The problem at this site was one of mixed chemistry. The target, Host factor-I protein (Hfq, a bacterial RNA-binding protein), presents a greasy helix face beside an exposed strand whose backbone can still form hydrogen bonds, with lysines and small polar residues around the edges. A binder there has to cover nonpolar side chains without burying charge badly, and has to come close enough to reach the strand. The binder was a nanobody, a single antibody domain that makes most of its contacts through three loops, CDR1 to CDR3. Every structure and every outcome described here was computed, and none was measured in a laboratory.

Target sequence: MKYMHMFFDSILMYLEHYEMPCTFVLSNGKPLKGKVVGRDKYMIYVETEEKQHFLFKSNVMDVIPNEKIDLKTAKESVKNHLSKKTRSGI

Starting nanobody sequence: DVQLQESGGGLVQAGGSLRLSCAASGSTDVLISIGWWRQAPGKEREFVARIGFADITQLADSVKGRFTISIDSAENTLALQMNRLKPEDTAVYYCFASFLGRYWGQGTQVTVSS

Structure prediction before any mutation:
């Protein structure tokens, strides 16, 4: 478990890139439905239908994507410089 | 996948101590949370303690000051040190882990006698 959280940022980047709807299970067990719209060292930025949330990563117990994801690709998102694809639109 | 195996449960007198262990194997590098839940007879499972991101720990109010949670990274084991045990701590204790799925151990019985 020393390597726990090793791929958390990579997987969050994957979820952000694909605009994947997720359920975020908070430390108190409460669910929050939304999508990742950003992150930093300590926080996840989540957009719900109603508002934006800034969640401490330490307060997130689980992230449940609405669809099964490719874990191999998700683990490599940081190495692959995954980003939102809308930037290249003309 | 992640497999969890608890150990260390048993019978103890009130005021006593027990140490539970949870061995984790498999894809533990994707986990973001690992901890303990318990279920007393006729009650729902309740949160006891967890270790999350940046090794920040959280404990339920009912166990603060009595229970301590820790990880031995070299052994890939999670521990719950339970001190000053009370009869209301009697429950099946489940090791719990998550990311992209929720993984439970089979549970270990803790019984605290008066």

Residues are numbered sequentially along each chain as shown, not by an antibody numbering scheme.

In the starting model, CDR1 lay along the target's first helix and the strand near M61. The binder's D29 formed a salt bridge with the target's K75 and packed on F7, L31 paired backbone to backbone with H5, and I32 sat among H5, F8, V60, M61 and D62. In CDR2, R50 reached the backbone of S58 with its side chain, while F53 covered H5, F8, K57 and S58. In CDR3, the side chain of S98 bonded to the backbone of M61, F99 packed on F8, I11 and V63, and the backbone of L100 bonded to D62.

## Design 1: G52H

The first substitution was G52->H in CDR2. G52 has no side chain, and it only grazed the target's M4 and H5. The change was predicted to weaken binding, so the starting design remained the best design so far. The model gave no reliable placement for H52, so its contacts could not be read. A likely reason is size: an imidazole ring needs room where glycine needed almost none.

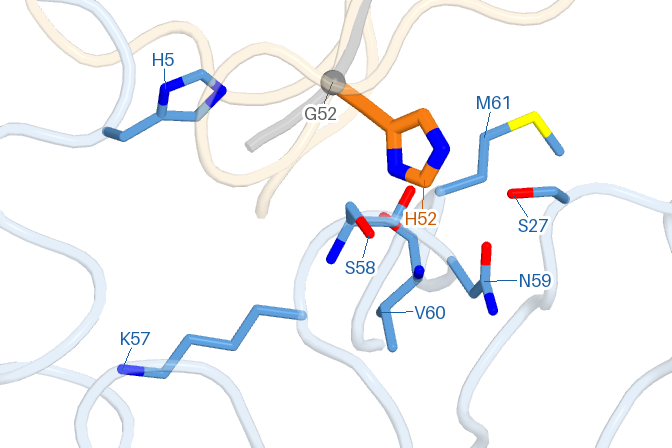
Close-up of G52H laid onto the earlier design's pose, with the old residue in gray, the new side chain in orange and the target's H5, S27, K57, S58, N59, V60 and M61 in blue. Here and below, any dashes link polar atoms that lie close in one sampled model; the discussion ignores those that don't recur across predictions.

## Design 2: D55L

D55->L was also in CDR2. D55 made no lasting contact with the target. The substitution was computed to be unfavorable, and the starting design was kept. L55 could not be positioned with confidence. The contacts do not explain the result, since the aspartate had none to lose.

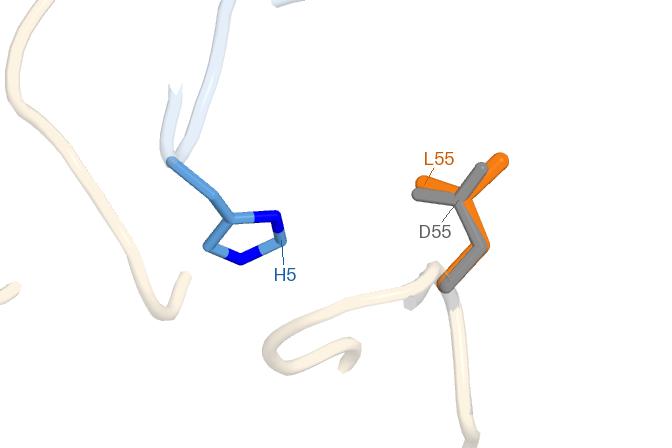
Close-up of D55L laid onto the earlier design's pose, with the target's H5 drawn.

## Design 3: L100R, G101E, R102H

Three neighbors in CDR3 changed together: L100->R, G101->E and R102->H. L100 packed on the target's P65 and I69 while its backbone bonded to D62. G101 came near D62, and R102 came near V25 and D62. Together the substitutions were expected to hurt, and the starting design still stood. No dependable pose emerged for any of the three new residues. One plausible factor is charge, with arginine replacing a greasy residue and glutamate placed near the acidic D62, but the design cannot say which substitution mattered.

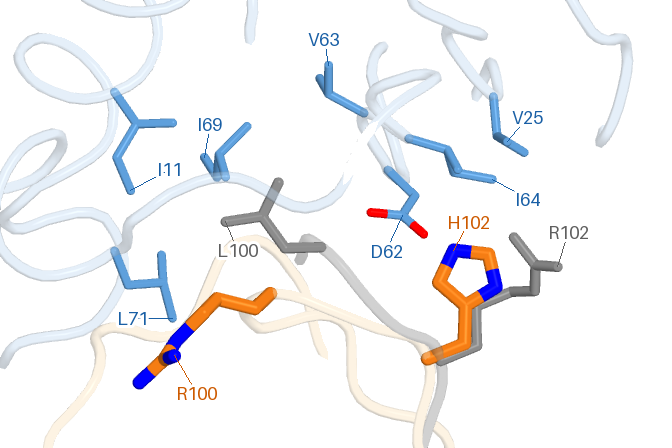
Close-up of L100R and R102H laid onto the earlier design's pose, with the target's I11, V25, D62, V63, I64, I69 and L71 drawn.

## Design 4: F99A

F99->A cut a large aromatic side chain in CDR3 down to a methyl group. F99 had packed on the target's F8, I11 and V63. Made alone, the substitution was predicted to weaken binding, and the starting design was retained. The placement of A99 was too uncertain to interpret. The simplest inference is that alanine is too small to cover the nonpolar surface that phenylalanine had covered.

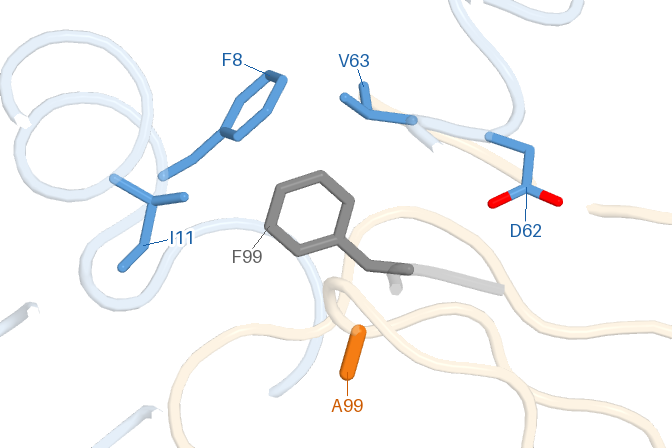
Close-up of F99A, with the target's F8, I11, D62 and V63 drawn.

## Design 5: S98G, F99A

Here F99->A came with a second CDR3 substitution, S98->G. The S98 side chain had bonded to the backbone of the target's M61 and packed on D62, and F99 had its contacts with F8, I11 and V63. The pair was computed to be highly favorable, and it became the best design so far.

G98 now only brushed M61 and D62, while the backbone of A99 bonded to D62. Elsewhere, I32 packed on V63, the side chain of S33 bonded to the backbone of M61, and that of R50 bonded to the backbone of S27. In exchange, V30 lost K75, R50 lost its bond to S58, and F53 lost S58. Since F99->A alone had been unfavorable, the gain depended on having G98 beside it. Two small residues may let the loop sit closer to the strand, though S98->G was never tested alone.

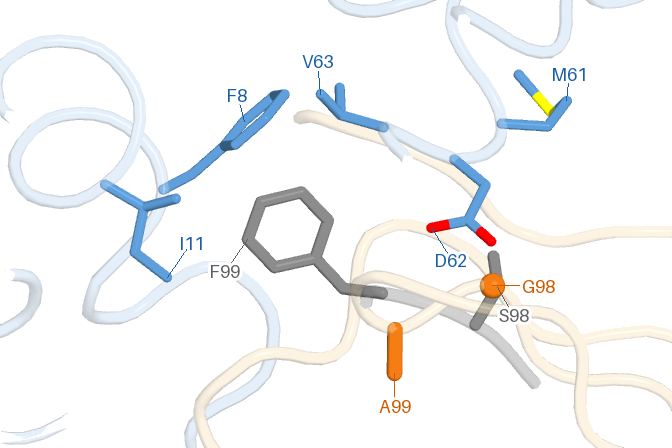
Close-up of S98G and F99A, with the target's F8, I11, M61, D62 and V63 drawn.

## Design 6: G52Y

Position 52 in CDR2 changed again, now as G52->Y on the new background. The backbone of G52 was bonded to the target's H5. The substitution was predicted to weaken binding greatly, and the S98G, F99A design was kept. Y52 had no trustworthy position in the model. As with histidine at this position, the bulk of an added ring is the likely difficulty.

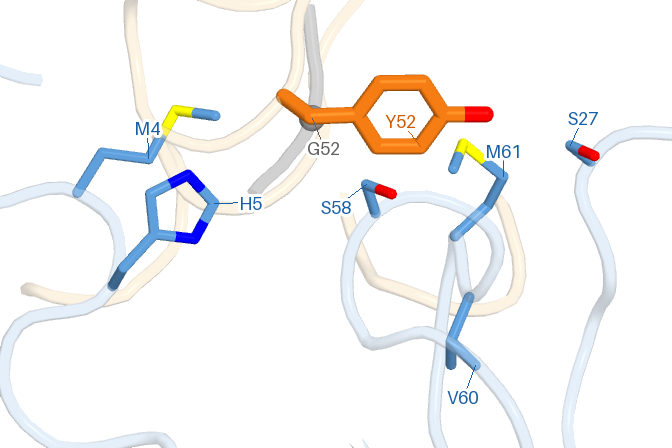
Close-up of G52Y laid onto the earlier design's pose, with the target's M4, H5, S27, S58, V60 and M61 drawn.

## Design 7: S27G, I56S, T57I

This design combined S27->G in CDR1 with I56->S and T57->I in CDR2. All three positions were peripheral: the binder's S27 came near the target's L71, I56 lightly met S58, and T57 had no lasting contact. The combination was expected to help, and it replaced the previous best.

G27 no longer touched the target, S56 still lightly met S58, and I57 remained without contact. R50 lost packing on the target's S27, and I51 lost its packing on M4. These contacts do not account for the improvement, and no single substitution can be credited with it.

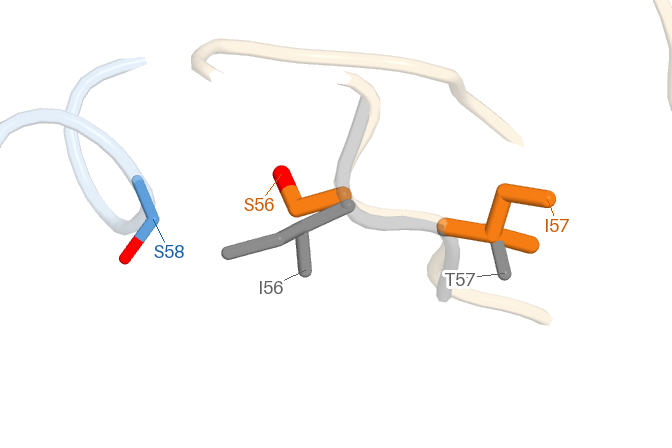
Close-up of I56S and T57I, with the target's S58 drawn.

## Design 8: G98S

G98->S restored the starting residue in CDR3 while leaving A99 in place. G98 lay lightly against the target's M61 and D62. The substitution was computed to be strongly unfavorable, so glycine stayed in the best design so far. S98 could not be placed confidently. Serine is larger than glycine, and this tightly placed loop may not have room for it when alanine follows.

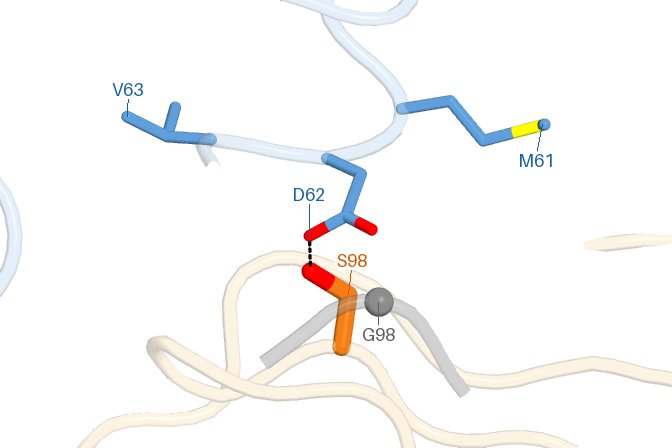
Close-up of G98S, with the target's M61, D62 and V63 drawn.

## Design 9: I32Y, D55Y

I32->Y in CDR1 was paired with D55->Y in CDR2. I32 was central: its backbone bonded to the target's H5, and its side chain packed on F8, M61, D62 and V63. D55 still had no steady partner. A large loss of binding was predicted, and the best design so far did not change. Neither tyrosine had a reliable pose. A bulkier ring in the crowded surroundings of I32 is a reasonable suspect, but the two substitutions were not separated.

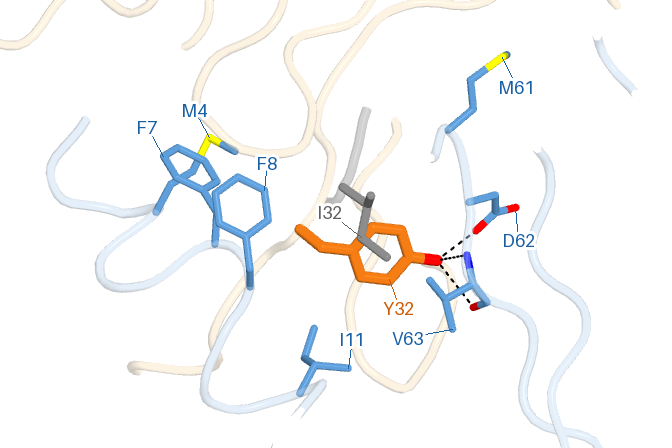
Close-up of I32Y, with the target's M4, F7, F8, I11, M61, D62 and V63 drawn.

## Design 10: L100Y

L100->Y was a single substitution in CDR3. L100 packed on the target's I11, and its backbone bonded to D62. The change was predicted to strengthen binding, and Y100 was carried forward in the new best design.

Y100 kept the backbone bond to D62 and packed on both I11 and V63, while V30 regained its packing on K75. Tyrosine's larger aromatic side chain probably covers more of this nonpolar patch than leucine did.

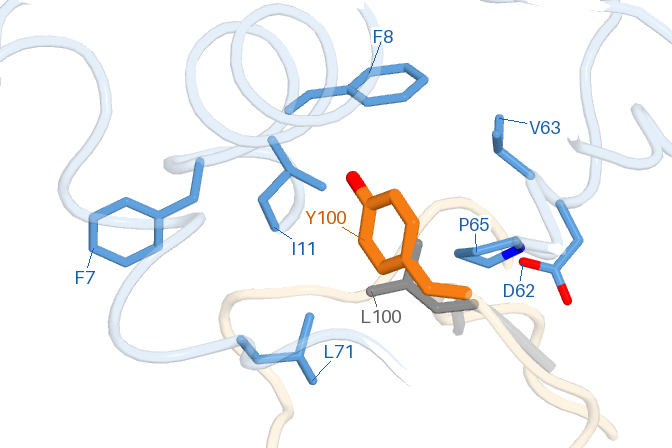
Close-up of L100Y, with the target's F7, F8, I11, D62, V63, P65 and L71 drawn.

## Design 11: I32F, Y100K

This design joined I32->F in CDR1 to Y100->K in CDR3. I32 held its place among the target's F8, M61, D62 and V63, with its backbone bonded to H5. Y100 covered I11 and V63 and bonded to D62 through its backbone. The pair was expected to hurt badly, and the L100Y design remained in front. The model offered no dependable position for either new residue. Lysine puts a charge where an aromatic ring had met greasy side chains, which may have contributed, but the share owed to F32 is unknown.

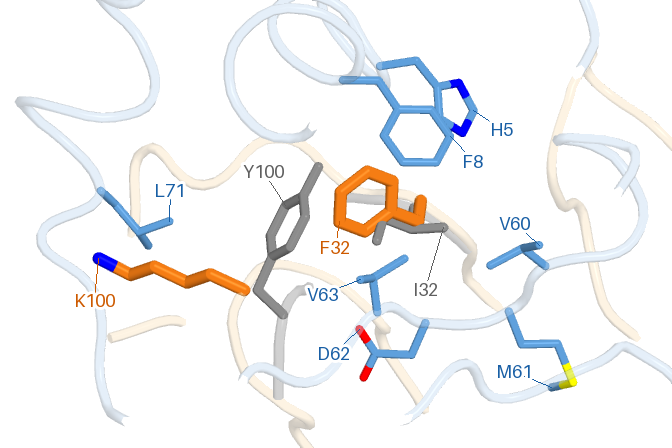
Close-up of I32F and Y100K laid onto the earlier design's pose, with the target's H5, F8, V60, M61, D62, V63 and L71 drawn.

## Design 12: Q58L

Q58->L exchanged a polar CDR2 side chain for a nonpolar one. Q58 had only a slight contact with the target's S27. The substitution was computed to be neutral, and the best design so far kept its glutamine. L58 did pack on S27, and R50 gained a hydrogen bond to the same residue. The added contact brought no predicted benefit, perhaps because a small polar serine offers little to a greasy side chain.

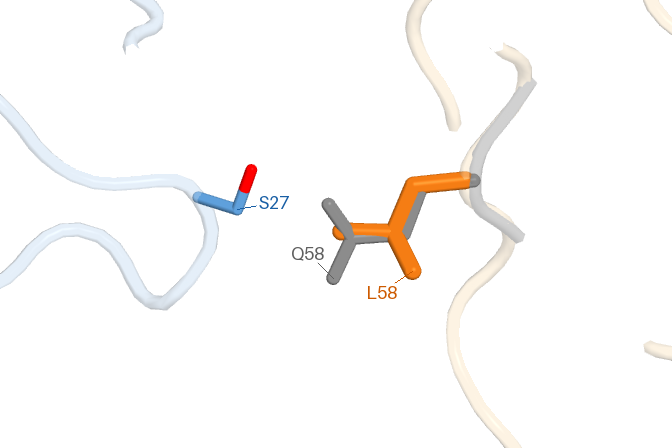
Close-up of Q58L, with the target's S27 drawn.

## Design 13: Y100W, G101Y

Two adjacent CDR3 residues grew larger, through Y100->W and G101->Y. Y100 packed on the target's I11 and V63, and the backbones of both Y100 and G101 bonded to D62. Binding was predicted to weaken greatly, so both original residues stayed. Neither W100 nor Y101 could be located with confidence. Added bulk beside the strand is the likely problem, though the design does not show which residue caused it.

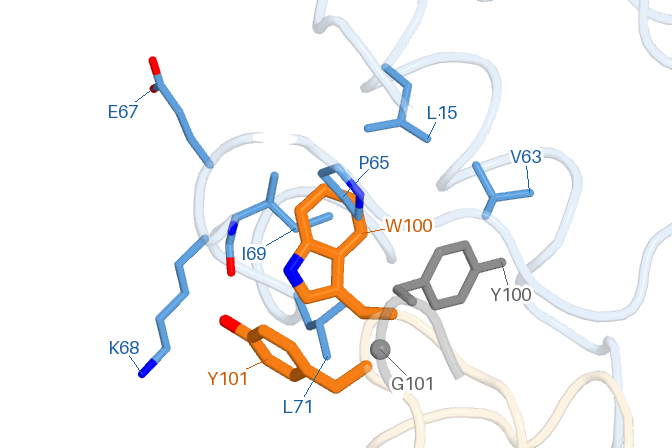
Close-up of Y100W and G101Y laid onto the earlier design's pose, with the target's L15, V63, P65, E67, K68, I69 and L71 drawn.

## Design 14: L31Y, R50Y, Y100L

One substitution fell in each loop: L31->Y, R50->Y and Y100->L. L31 packed on the target's M1 and M4 and paired with H5 backbone to backbone. R50 packed on S27 and M61. Y100 covered I11 and V63, with its backbone bonded to D62. The trio was computed to be strongly unfavorable, and the best design so far was unchanged.

Many contacts survived in altered form. Y31 still met M1 and M4 but paired with the backbone of M4 instead of H5. Y50 kept S27 and M61 and added a side-chain bond to the backbone of S58. L100 kept the D62 bond and packed on I11 and P65. The binder's W37 gained G29 and M61, and F47 gained M61. Against that, D29 lost F7, V30 lost K75, and F53 lost its backbone bond to H5. These losses may have contributed, but the contacts do not fully explain so large a drop.

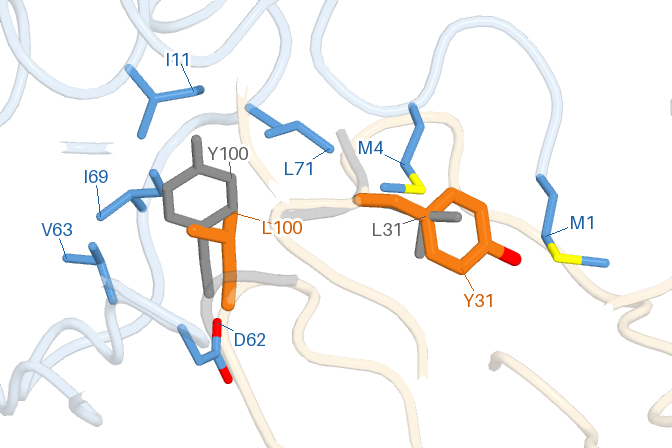
Close-up of L31Y and Y100L, with the target's M1, M4, I11, D62, V63, I69 and L71 drawn.

## Design 15: D29E, S56A

D29->E in CDR1 lengthened an acidic side chain, and S56->A in CDR2 removed a hydroxyl. D29 packed on the target's F7 and formed the salt bridge with K75, while S56 came near S58. Little change in binding was predicted, and the existing best was kept. E29 preserved both of D29's contacts and added a backbone pairing with M6. A56 stayed near S58, on which F53 now packed. Glutamate carries the same negative charge as aspartate, which fits the nearly level outcome.

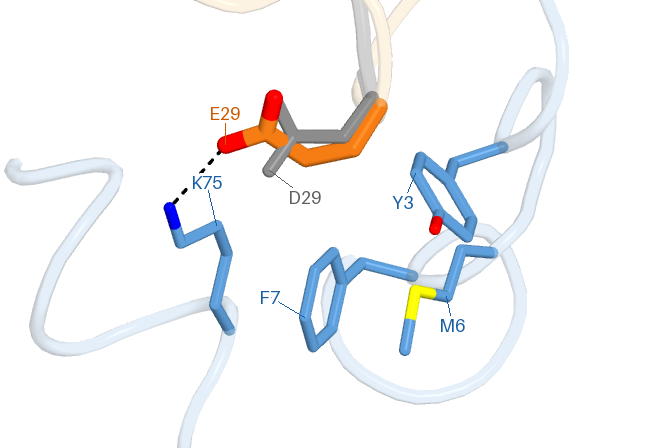
Close-up of D29E, with the target's Y3, M6, F7 and K75 drawn.

## Design 16: T28H, S33Y, R50N

T28->H and S33->Y in CDR1 were combined with R50->N in CDR2. T28 passed close to the target's M1, Y3 and M4. S33 packed on M61 and bonded to its backbone through the side chain, and R50 packed on S27 and M61. The combination was expected to hurt severely, and none of it was kept. The new residues had no pose worth interpreting. Tyrosine is much larger than the serine it replaced against M61, which may be part of the reason, but the three effects cannot be divided.

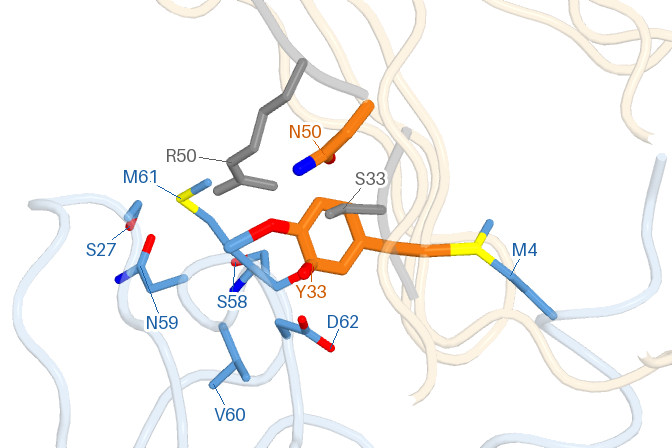
Close-up of S33Y and R50N, with the target's M4, S27, S58, N59, V60, M61 and D62 drawn.

## Design 17: S33D, G52Y

S33->D in CDR1 was joined to G52->Y in CDR2. S33 held its side-chain bond to the backbone of the target's M61 and packed on that residue, while G52 lay near M4 and H5. Binding was predicted to be much weaker, and the L100Y design kept its place. Neither D33 nor Y52 settled into a reliable position. Y52 had been strongly unfavorable alone on an earlier background, so its bulk may be enough to explain the result, leaving the effect of D33 unknown.

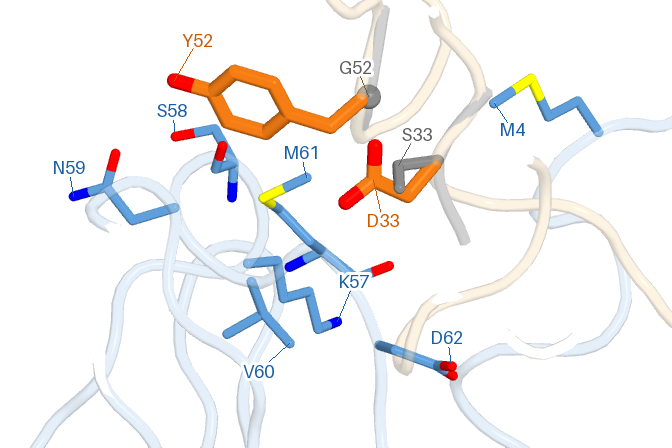
Close-up of S33D and G52Y laid onto the earlier design's pose, with the target's M4, K57, S58, N59, V60, M61 and D62 drawn.

## The best design overall

The best design overall was the one reached with L100Y. It differs from the start by S27G, I56S, T57I, S98G, F99A and L100Y, and it was predicted to bind far better than the starting nanobody, with a confidently modelled interface.

Final nanobody sequence: DVQLQESGGGLVQAGGSLRLSCAASGGTDVLISIGWWRQAPGKEREFVARIGFADSIQLADSVKGRFTISIDSAENTLALQMNRLKPEDTAVYYCFAGAYGRYWGQGTQVTVSS

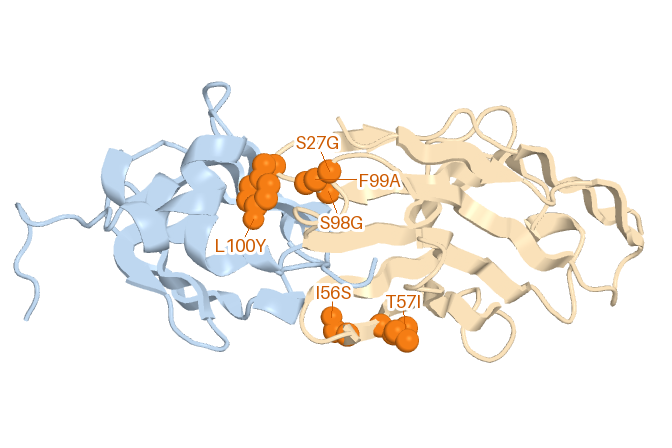
The whole final complex, with the target in pale blue, the binder in pale orange and the side chains that differ from the start shown as orange spheres.

## What this target wants from a binder

The predictions favor a binder that combines nonpolar cover over the helix with close backbone contact along the strand. In CDR1, position 29 wants an acid to meet the target's K75; aspartate and glutamate looked about equal, though glutamate was tested alongside S56A. Position 32 appears best as isoleucine, packed among F8, M61, D62 and V63. Both aromatic replacements did poorly there, but always with a second substitution. Serine at 33 is small and polar enough to pack on M61 and bond to its backbone, and its replacements also came only in unfavorable combinations.

In CDR2, position 52 should stay glycine, since both rings tested there alone were unfavorable. F53, never varied, covers H5, F8 and K57. R50 packs on S27 and M61, and its replacements appeared only in losing groups. D55 is best left alone even though it touches nothing steadily, while position 58 tolerated leucine without gain.

CDR3 gave the clearest lesson. Alanine at 99 was favorable only with glycine at 98, and restoring serine at 98 was costly, so these two positions should be chosen together. Beside them, tyrosine at 100 improved on leucine by covering I11 and V63. Lysine and tryptophan there fared badly, though each had a partner substitution. Glycine at 101 lies close to D62, and the larger residues tested there, one of them acidic, appeared only in unfavorable combinations.

The predictions therefore advise against added bulk where the loops meet the target closely, and they give reason for caution about placing charge on the greasy patch around I11 and V63. The benefit of S27G, I56S and T57I belongs to the group, and its cause remains open.